The target is small ribosomal subunit protein uS15 from Candidatus Shapirobacteria.

Target sequence: MALTTDEKKDIITKYSQAKGDTGSPEIQVAILTKEVEKLQGHLGDNKHDSPAKRGLLSKIAKRRRLLRYLTTHNPERYTKIIKDLGLKK

Starting nanobody, numbered sequentially along the chain: QLQLVESGGGLVQAGGSLRLSCTASGFGASSGWFRQGPGKEREFVASIRAVFGSTYYADSVKGRFTISRDNAKNTLYLQMNSLKSEDTAVYYCATAEYYVDFPYAESEYDYWGKGTRVTVSS

Folding the sequences together gives this model.
């Protein structure tokens, strides 16, 4: 489920790592987390939407990969984004 | 040990309203309500996320029930309007320390209250 322009702007502002940052792992993880929330709302209304369910699982997997990247390359940033979003590990 | 305590249950006539409360020493990233009717398995009712505030409802309660959270009081609420006899159940409060990707699945929640009984008479 796609985010609106305003939703993306809010996430970019809150999770950017430097001025002009629109694509860091933290931003991508936050966007994916919000997208998962919207897809779960959609699937609550459309339980048999197999493409949406596959999209949900794909987004969860992509978020896991980004977090694994962050753990390896910058453990301090990993710790912060996990805490900010309430994610496991 | 985290303890969740539900209150606000009782007997109400169909079409009526009740507000359930759940107090705890702290709620995690995902919190919700489940219910178990007579002779039935426990089922999802509603949940709320802490960070983005997203809410989720079972089809059977959508439009009639509202979940909300008051962080200052460490309290989770379930406002139940337009009650039906099918809503008769023990209602359980639950929370997960961490973000739950599958909010409808009871196995995702770590801590549970003992429940409060709601009986809707016709």
């Amino acid at each position: 489920m796609a985010l609106t322009t305003d939703e993306k702007k809010d996430i970019i502002t809150k999770y950017s790592q430097a001025k002009g940052d629109t694509g860091s792992p933290e931003i991508q993880v936050a966007i994916l987390t919000k997208e998962v929330e919207k897809l779960q709302g959609h699937l609550g209304d459309n339980k048999h939407d197999s493409p949406a369910k596959r999209g949900l699982l794909s987004k969860i997997a992509k978020r896991r990969r980004l977090l694994r990247y962050l753990t390896t390359h910058n453990p301090e940033r990993y710790t912060k984004i996990i805490k900010d979003l309430g994610l496991k590990k | 040990q985290l303890q969740l305590v539900e209150s606000g249950g009782g007997l109400v006539q169909a079409g009526g309203s009740l507000r359930l409360s759940c107090t705890a020493s702290g709620f995690g990233a995902s919190s919700g309500w489940f219910r178990q009717g007579p002779g039935k398995e426990r089922e999802f009712v509603a949940s709320i996320r802490a960070v983005f505030g997203s809410t989720y409802y079972a089809d059977s309660v959508k439009g009639r029930f509202t979940i909300s959270r008051d962080n200052a009081k460490n309290t989770l609420y379930l406002q139940m309007n337009s009650l039906k006899s099918e809503d008769t159940a023990v209602y359980y409060c639950a929370t997960a320390e961490y973000y739950v990707d599958f909010p409808y699945a009871e196995s995702e929640y770590d801590y549970w209250g003992k429940g409060t009984r709601v009986t809707v008479s016709s």

The structures are computed and every effect on binding is predicted, not measured.

## Mutant 1: position 104

The binder mutation p.Tyr104Leu leaves predicted affinity about the same. Tyr104 hydrogen-bonds to the backbone of target Gln40, whereas leucine finds no steady partner. Binder Arg49 gains a hydrogen bond to Gln40, which may compensate. The starting design remains the current lead.

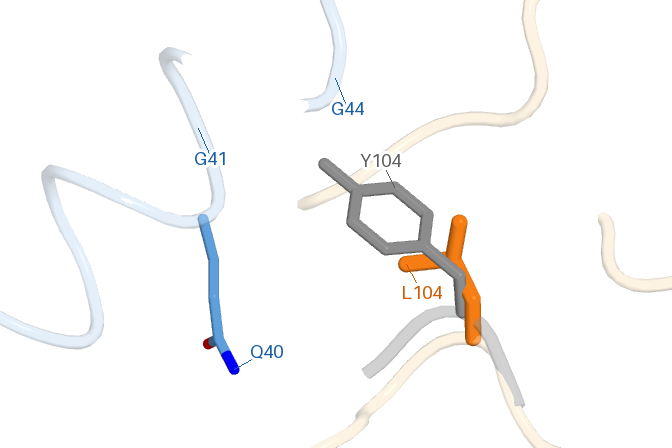
Binder p.Tyr104Leu, with the old side chain in gray, the new in orange, and target Gln40, Gly41 and Gly44 in blue. Here and below, any dashes link polar atoms that lie close in one sampled model; some don't hold up in repeat predictions, and the text doesn't count them.

## Mutant 2: position 52

With p.Phe52Asn, predicted affinity is far lower. The phenylalanine ring lies against target Thr33, Lys34, Glu37 and Leu85. Even charged residues offer carbon atoms for packing, and small, polar asparagine probably covers them poorly, though the mutant cannot be placed reliably on the target.

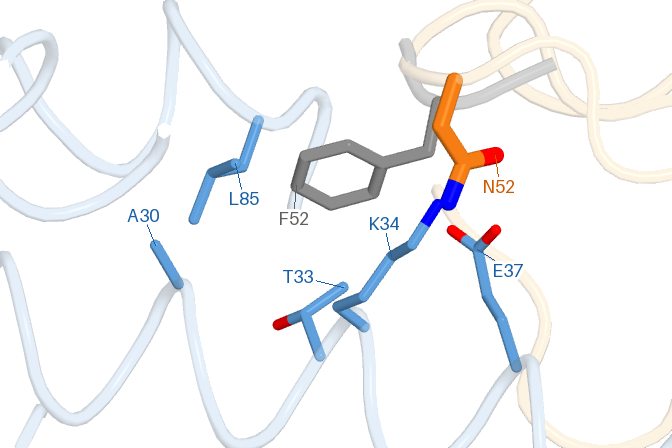
Binder p.Phe52Asn, laid onto the earlier pose, with target Thr33, Lys34, Glu37 and Leu85.

## Mutant 3: position 51

Predicted affinity is essentially unchanged by p.Val51Leu, so valine stays. Both hydrophobic side chains touch target Leu85. Binder Asp101 gains contact with target Val36 while binder Phe52 loses Leu85, apparently an even trade.

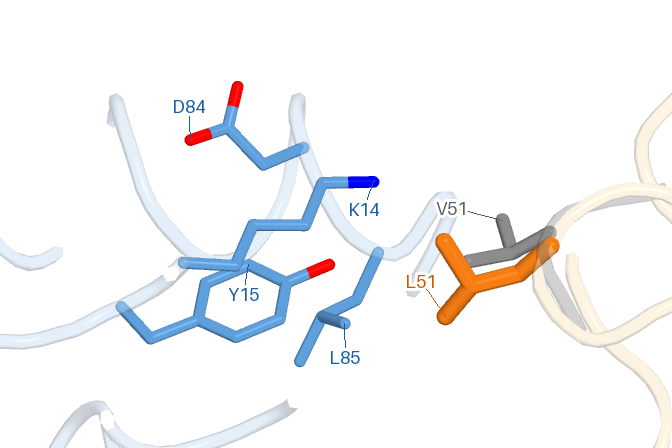
Binder p.Val51Leu near target Tyr15, Asp84 and Leu85.

## Mutant 4: position 52

The p.Phe52Pro mutant has far lower predicted affinity and no dependable bound structure. Proline is nonpolar, but it lacks phenylalanine's broad face and restricts the backbone. Together with the asparagine result, this suggests that the site needs a large hydrophobic group.

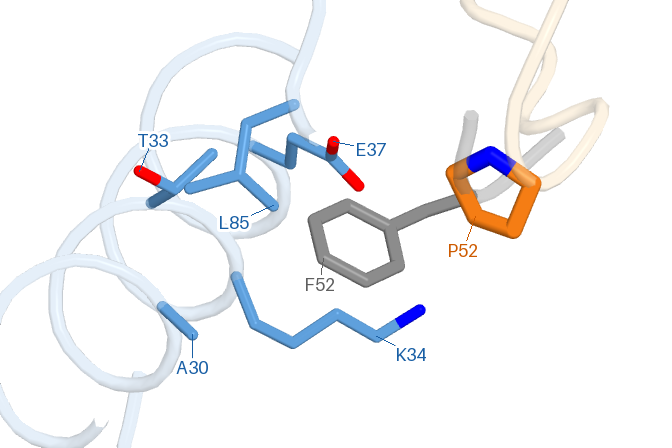
Binder p.Phe52Pro with target Thr33, Lys34, Glu37 and Leu85.

## Mutant 5: positions 99 and 104

For p.Tyr99Trp/p.Tyr104Phe, predicted affinity is far lower, and the binding mode is uncertain. In the current lead, Tyr99 sits against target Thr33, Glu37 and Leu87, hydrogen-bonding to Glu37 and the backbones of Thr33 and Gly86. Tryptophan may be too bulky there, and phenylalanine lacks the hydroxyl that links Tyr104 to target Gln40. Neither mutation can be blamed alone.

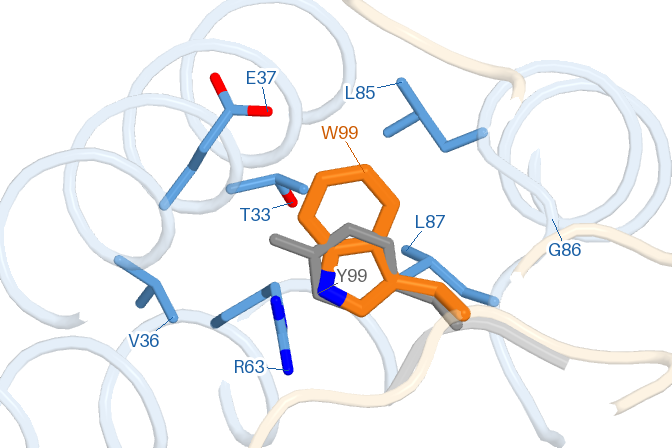
Binder p.Tyr99Trp with target Thr33, Glu37, Gly86 and Leu87.

## Mutant 6: position 56

Introducing p.Tyr56Arg lowers predicted affinity. Arginine keeps the hydrogen bond to the backbone of target Glu37 and the contact with Gly41, but not the ring's packing against Glu37 and Gln40. Binder Ser54 also stops packing against Glu37, and binder Tyr104 loses its hydrogen bond. A flexible chain seems a poor substitute for a flat ring on this helix.

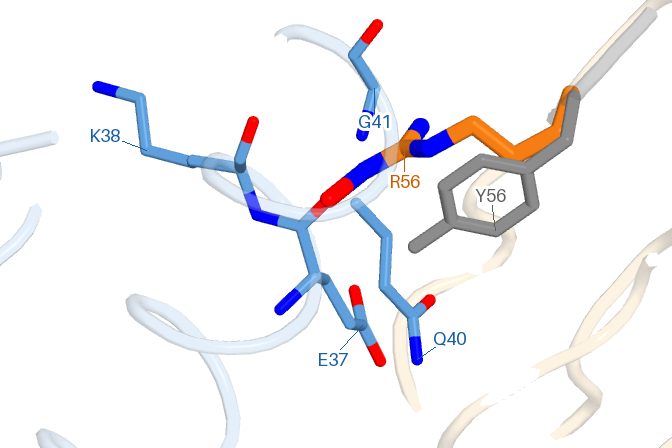
Binder p.Tyr56Arg beside target Glu37, Gln40 and Gly41.

## Mutant 7: positions 98 and 99

Predicted affinity is higher with p.Tyr98Leu/p.Tyr99Ser, which becomes the current lead. Leu98 keeps target Lys88 but loses Leu87, and Ser99 retains only the backbone-to-backbone hydrogen bond with target Gly86. Binder Arg49 gains a bond to target Gln40, while binder Tyr56 and Asp101 lose contacts, including the latter's salt bridge to target Arg63. These changes, mostly losses, do not readily explain the improvement.

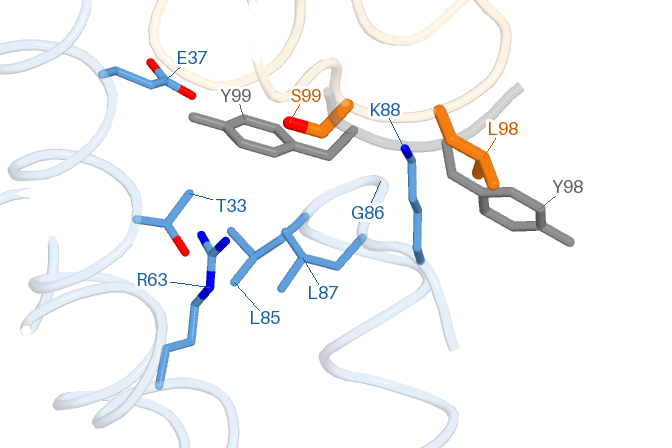
Binder p.Tyr98Leu/p.Tyr99Ser with target Thr33, Glu37, Gly86, Leu87 and Lys88.

## Mutant 8: positions 99 and 104

The pair p.Ser99Thr/p.Tyr104Asn gives lower predicted affinity. Threonine adds hydrogen bonds to the backbones of target Leu85 and Gly86. However, Asn104 gives up the contact that tyrosine now makes with target Gly44, and binder Pro103 no longer rests on target Gln40. Lost packing may outweigh the new bonds, but the two mutations' effects cannot be separated.

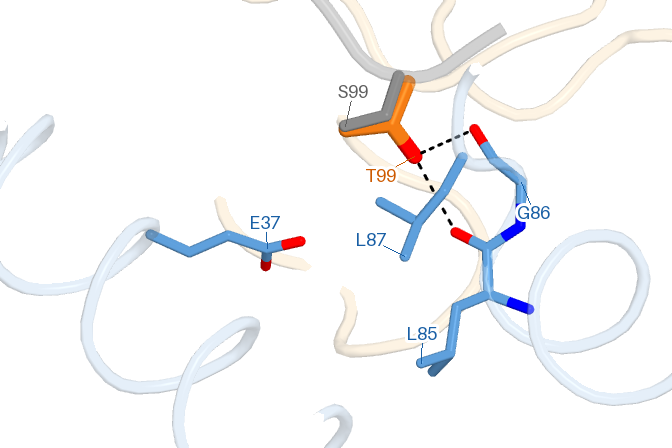
Binder p.Ser99Thr near target Leu85, Gly86 and Leu87.

## Mutant 9: position 98

The reversion p.Leu98Tyr brings higher predicted affinity and is carried forward. The ring spans target Leu87 and Lys88, where leucine reaches only Lys88, and plausibly seats this loop better. Binder Ala29 also meets target Gly86, and the backbone of binder Val100 bonds to target Gln40. The current lead now differs from the start only by p.Tyr99Ser.

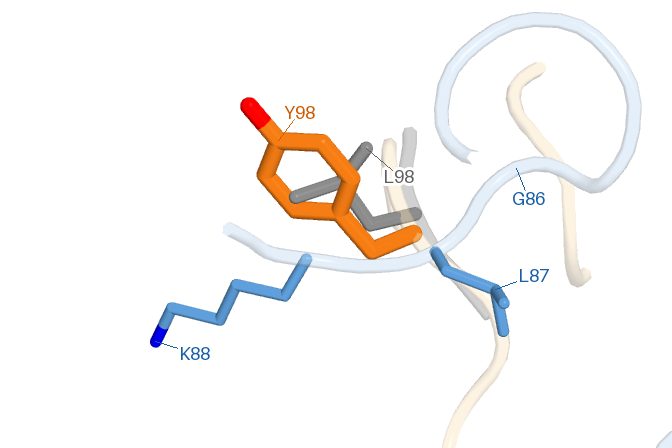
Binder p.Leu98Tyr beside target Gly86, Leu87 and Lys88.

## Mutant 10: positions 49 and 100

Combining p.Arg49Trp/p.Val100Tyr makes predicted affinity far lower, and no reliable complex emerges. Arg49 in the current lead forms a salt bridge with target Glu37 and a hydrogen bond with Gln40, while Val100 engages Gln40 through its backbone. The lost charge or crowding by either new aromatic group could be responsible.

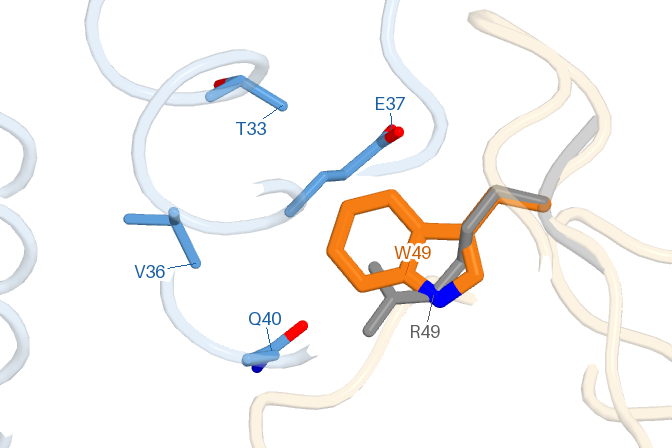
Binder p.Arg49Trp with target Thr33, Val36, Glu37 and Gln40.

## Mutant 11: position 99

Lower predicted affinity follows p.Ser99Pro. Proline touches target Leu87, but the backbone hydrogen bond to target Gly86 disappears, as does binder Ala29's contact with that glycine. Proline has no amide hydrogen and little flexibility, either of which could disrupt backbone pairing.

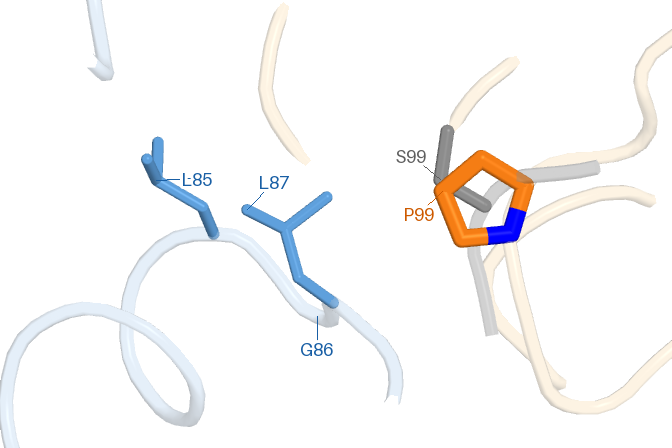
Binder p.Ser99Pro near target Leu85, Gly86 and Leu87.

## Mutant 12: position 56

With p.Tyr56Thr, predicted affinity drops far below that of the current lead. Threonine still touches target Gly41 but loses the hydrogen bond to the Glu37 backbone and both bonding and packing with Gln40. Binder Tyr104 also loses target Gly44, and gains elsewhere do not compensate. Reach may matter, since the longer arginine keeps the Glu37 bond and costs less in an earlier background.

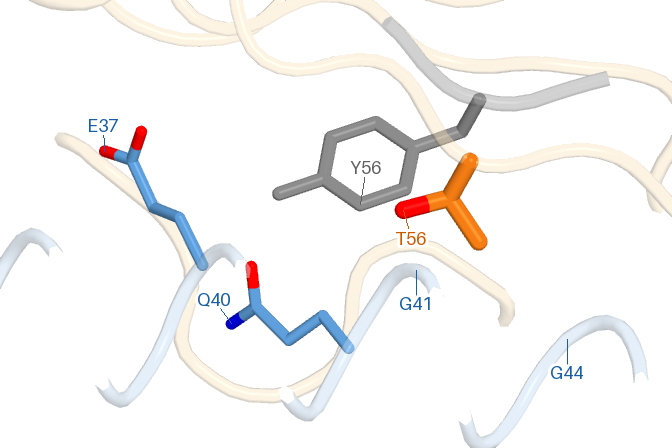
Binder p.Tyr56Thr with target Glu37, Gln40, Gly41 and Gly44.

## Mutant 13: position 102

The p.Phe102Asn mutant shows higher predicted affinity and becomes the current lead. Phe102 only grazes target Gln40, asparagine has no lasting contact, and binder Val100 loses its bond to Gln40. The contacts do not account for the gain, though a polar residue may better suit a position with so little to pack against.

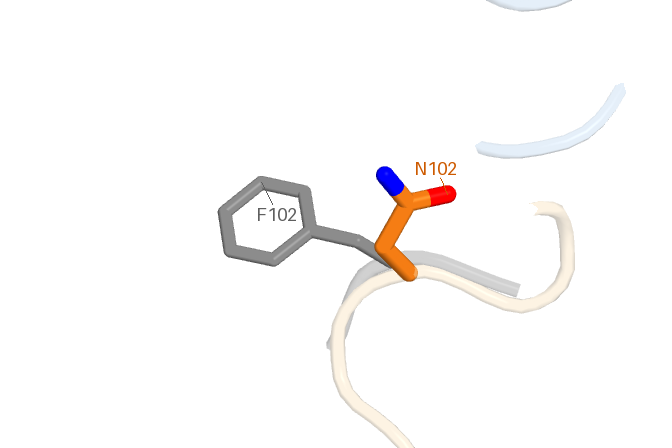
Binder p.Phe102Asn, with no target residue close enough to draw.

## Mutant 14: position 99

Restoring tyrosine through p.Ser99Tyr lowers predicted affinity. The ring recovers its contacts with target Thr33, Glu37 and Leu87, and others appear elsewhere, but binder Tyr98 loses Leu87. The neighboring rings may compete for that leucine. This single mutation isolates the preference for serine and shows that more contacts need not mean a better design.

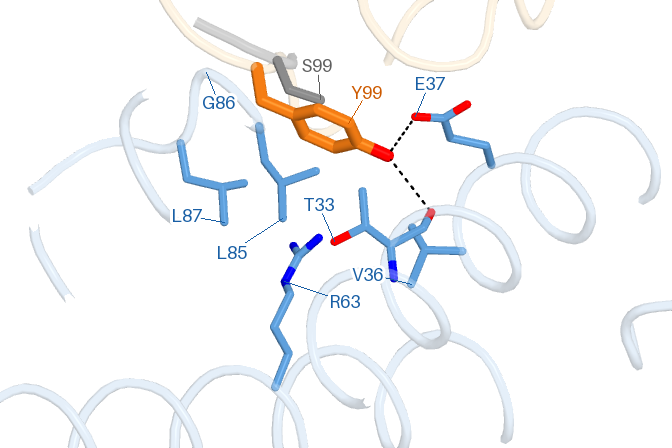
Binder p.Ser99Tyr with target Thr33, Glu37, Gly86 and Leu87.

## Mutant 15: position 51

Predicted affinity is lower for p.Val51Thr. Threonine keeps target Leu85 and adds a hydrogen bond to target Glu37, which also gains a salt bridge with binder Arg49 but loses packing against binder Phe52. Since leucine is tolerated here, the likely problem is polarity beside that ring.

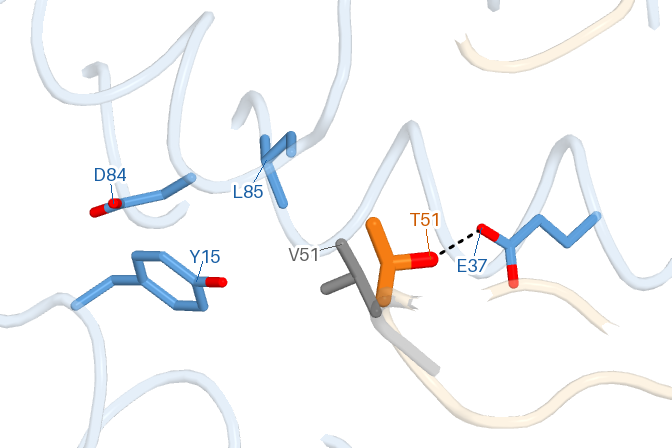
Binder p.Val51Thr near target Tyr15, Glu37 and Leu85.

## Mutant 16: positions 49 and 104

The double mutant p.Arg49Asn/p.Tyr104Leu has far lower predicted affinity. Asn49 hydrogen-bonds to target Glu37 but lacks arginine's charge and its bond to Gln40, while Leu104 only brushes target Gly44. Despite some gains elsewhere, binder Ala29 and Phe52 lose target Gly86 and Ala30, respectively. Because p.Tyr104Leu alone is neutral in the starting design, losing Arg49 is the likelier cause, although the backgrounds differ.

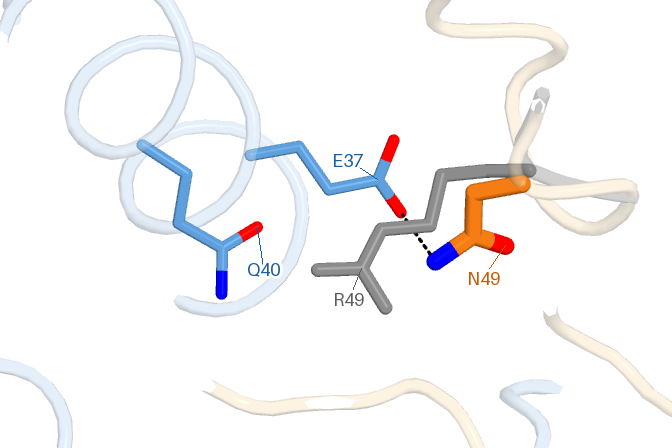
Binder p.Arg49Asn beside target Glu37 and Gln40.

## What the predictions favor

The best design is mutant 13, which carries p.Tyr99Ser/p.Phe102Asn. Its predicted affinity is far higher than the starting design's, and its interface is modeled with confidence.

Final sequence: QLQLVESGGGLVQAGGSLRLSCTASGFGASSGWFRQGPGKEREFVASIRAVFGSTYYADSVKGRFTISRDNAKNTLYLQMNSLKSEDTAVYYCATAEYSVDNPYAESEYDYWGKGTRVTVSS

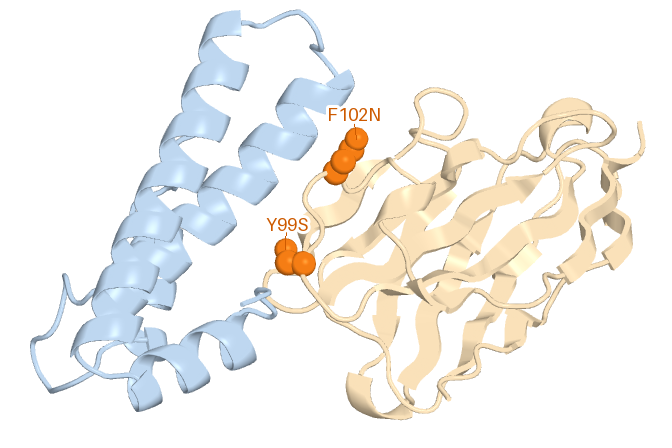
The final complex, with the target in pale blue, the binder in pale orange, and binder Ser99 and Asn102 side chains as orange spheres.

The predictions favor a binder that holds both the target helix around Glu37 and the stretch from Leu85 to Lys88. On the helix, they favor a large hydrophobic ring at binder position 52, a tyrosine that packs and hydrogen-bonds at 56, and probably a long, positive arginine at 49. Binder Ser54 and Lys62 add polar contacts with target Glu37 and Asp45, though neither is tested.

Along the second stretch, the preferred binder residues are an aliphatic side chain at 51, tyrosine at 98, and a small serine at 99 whose backbone pairs with target Gly86. At peripheral position 102, asparagine is preferred to phenylalanine. The predictions argue against removing the rings at 52, 56 or 98, adding polarity at 51, and placing proline or tyrosine at 99.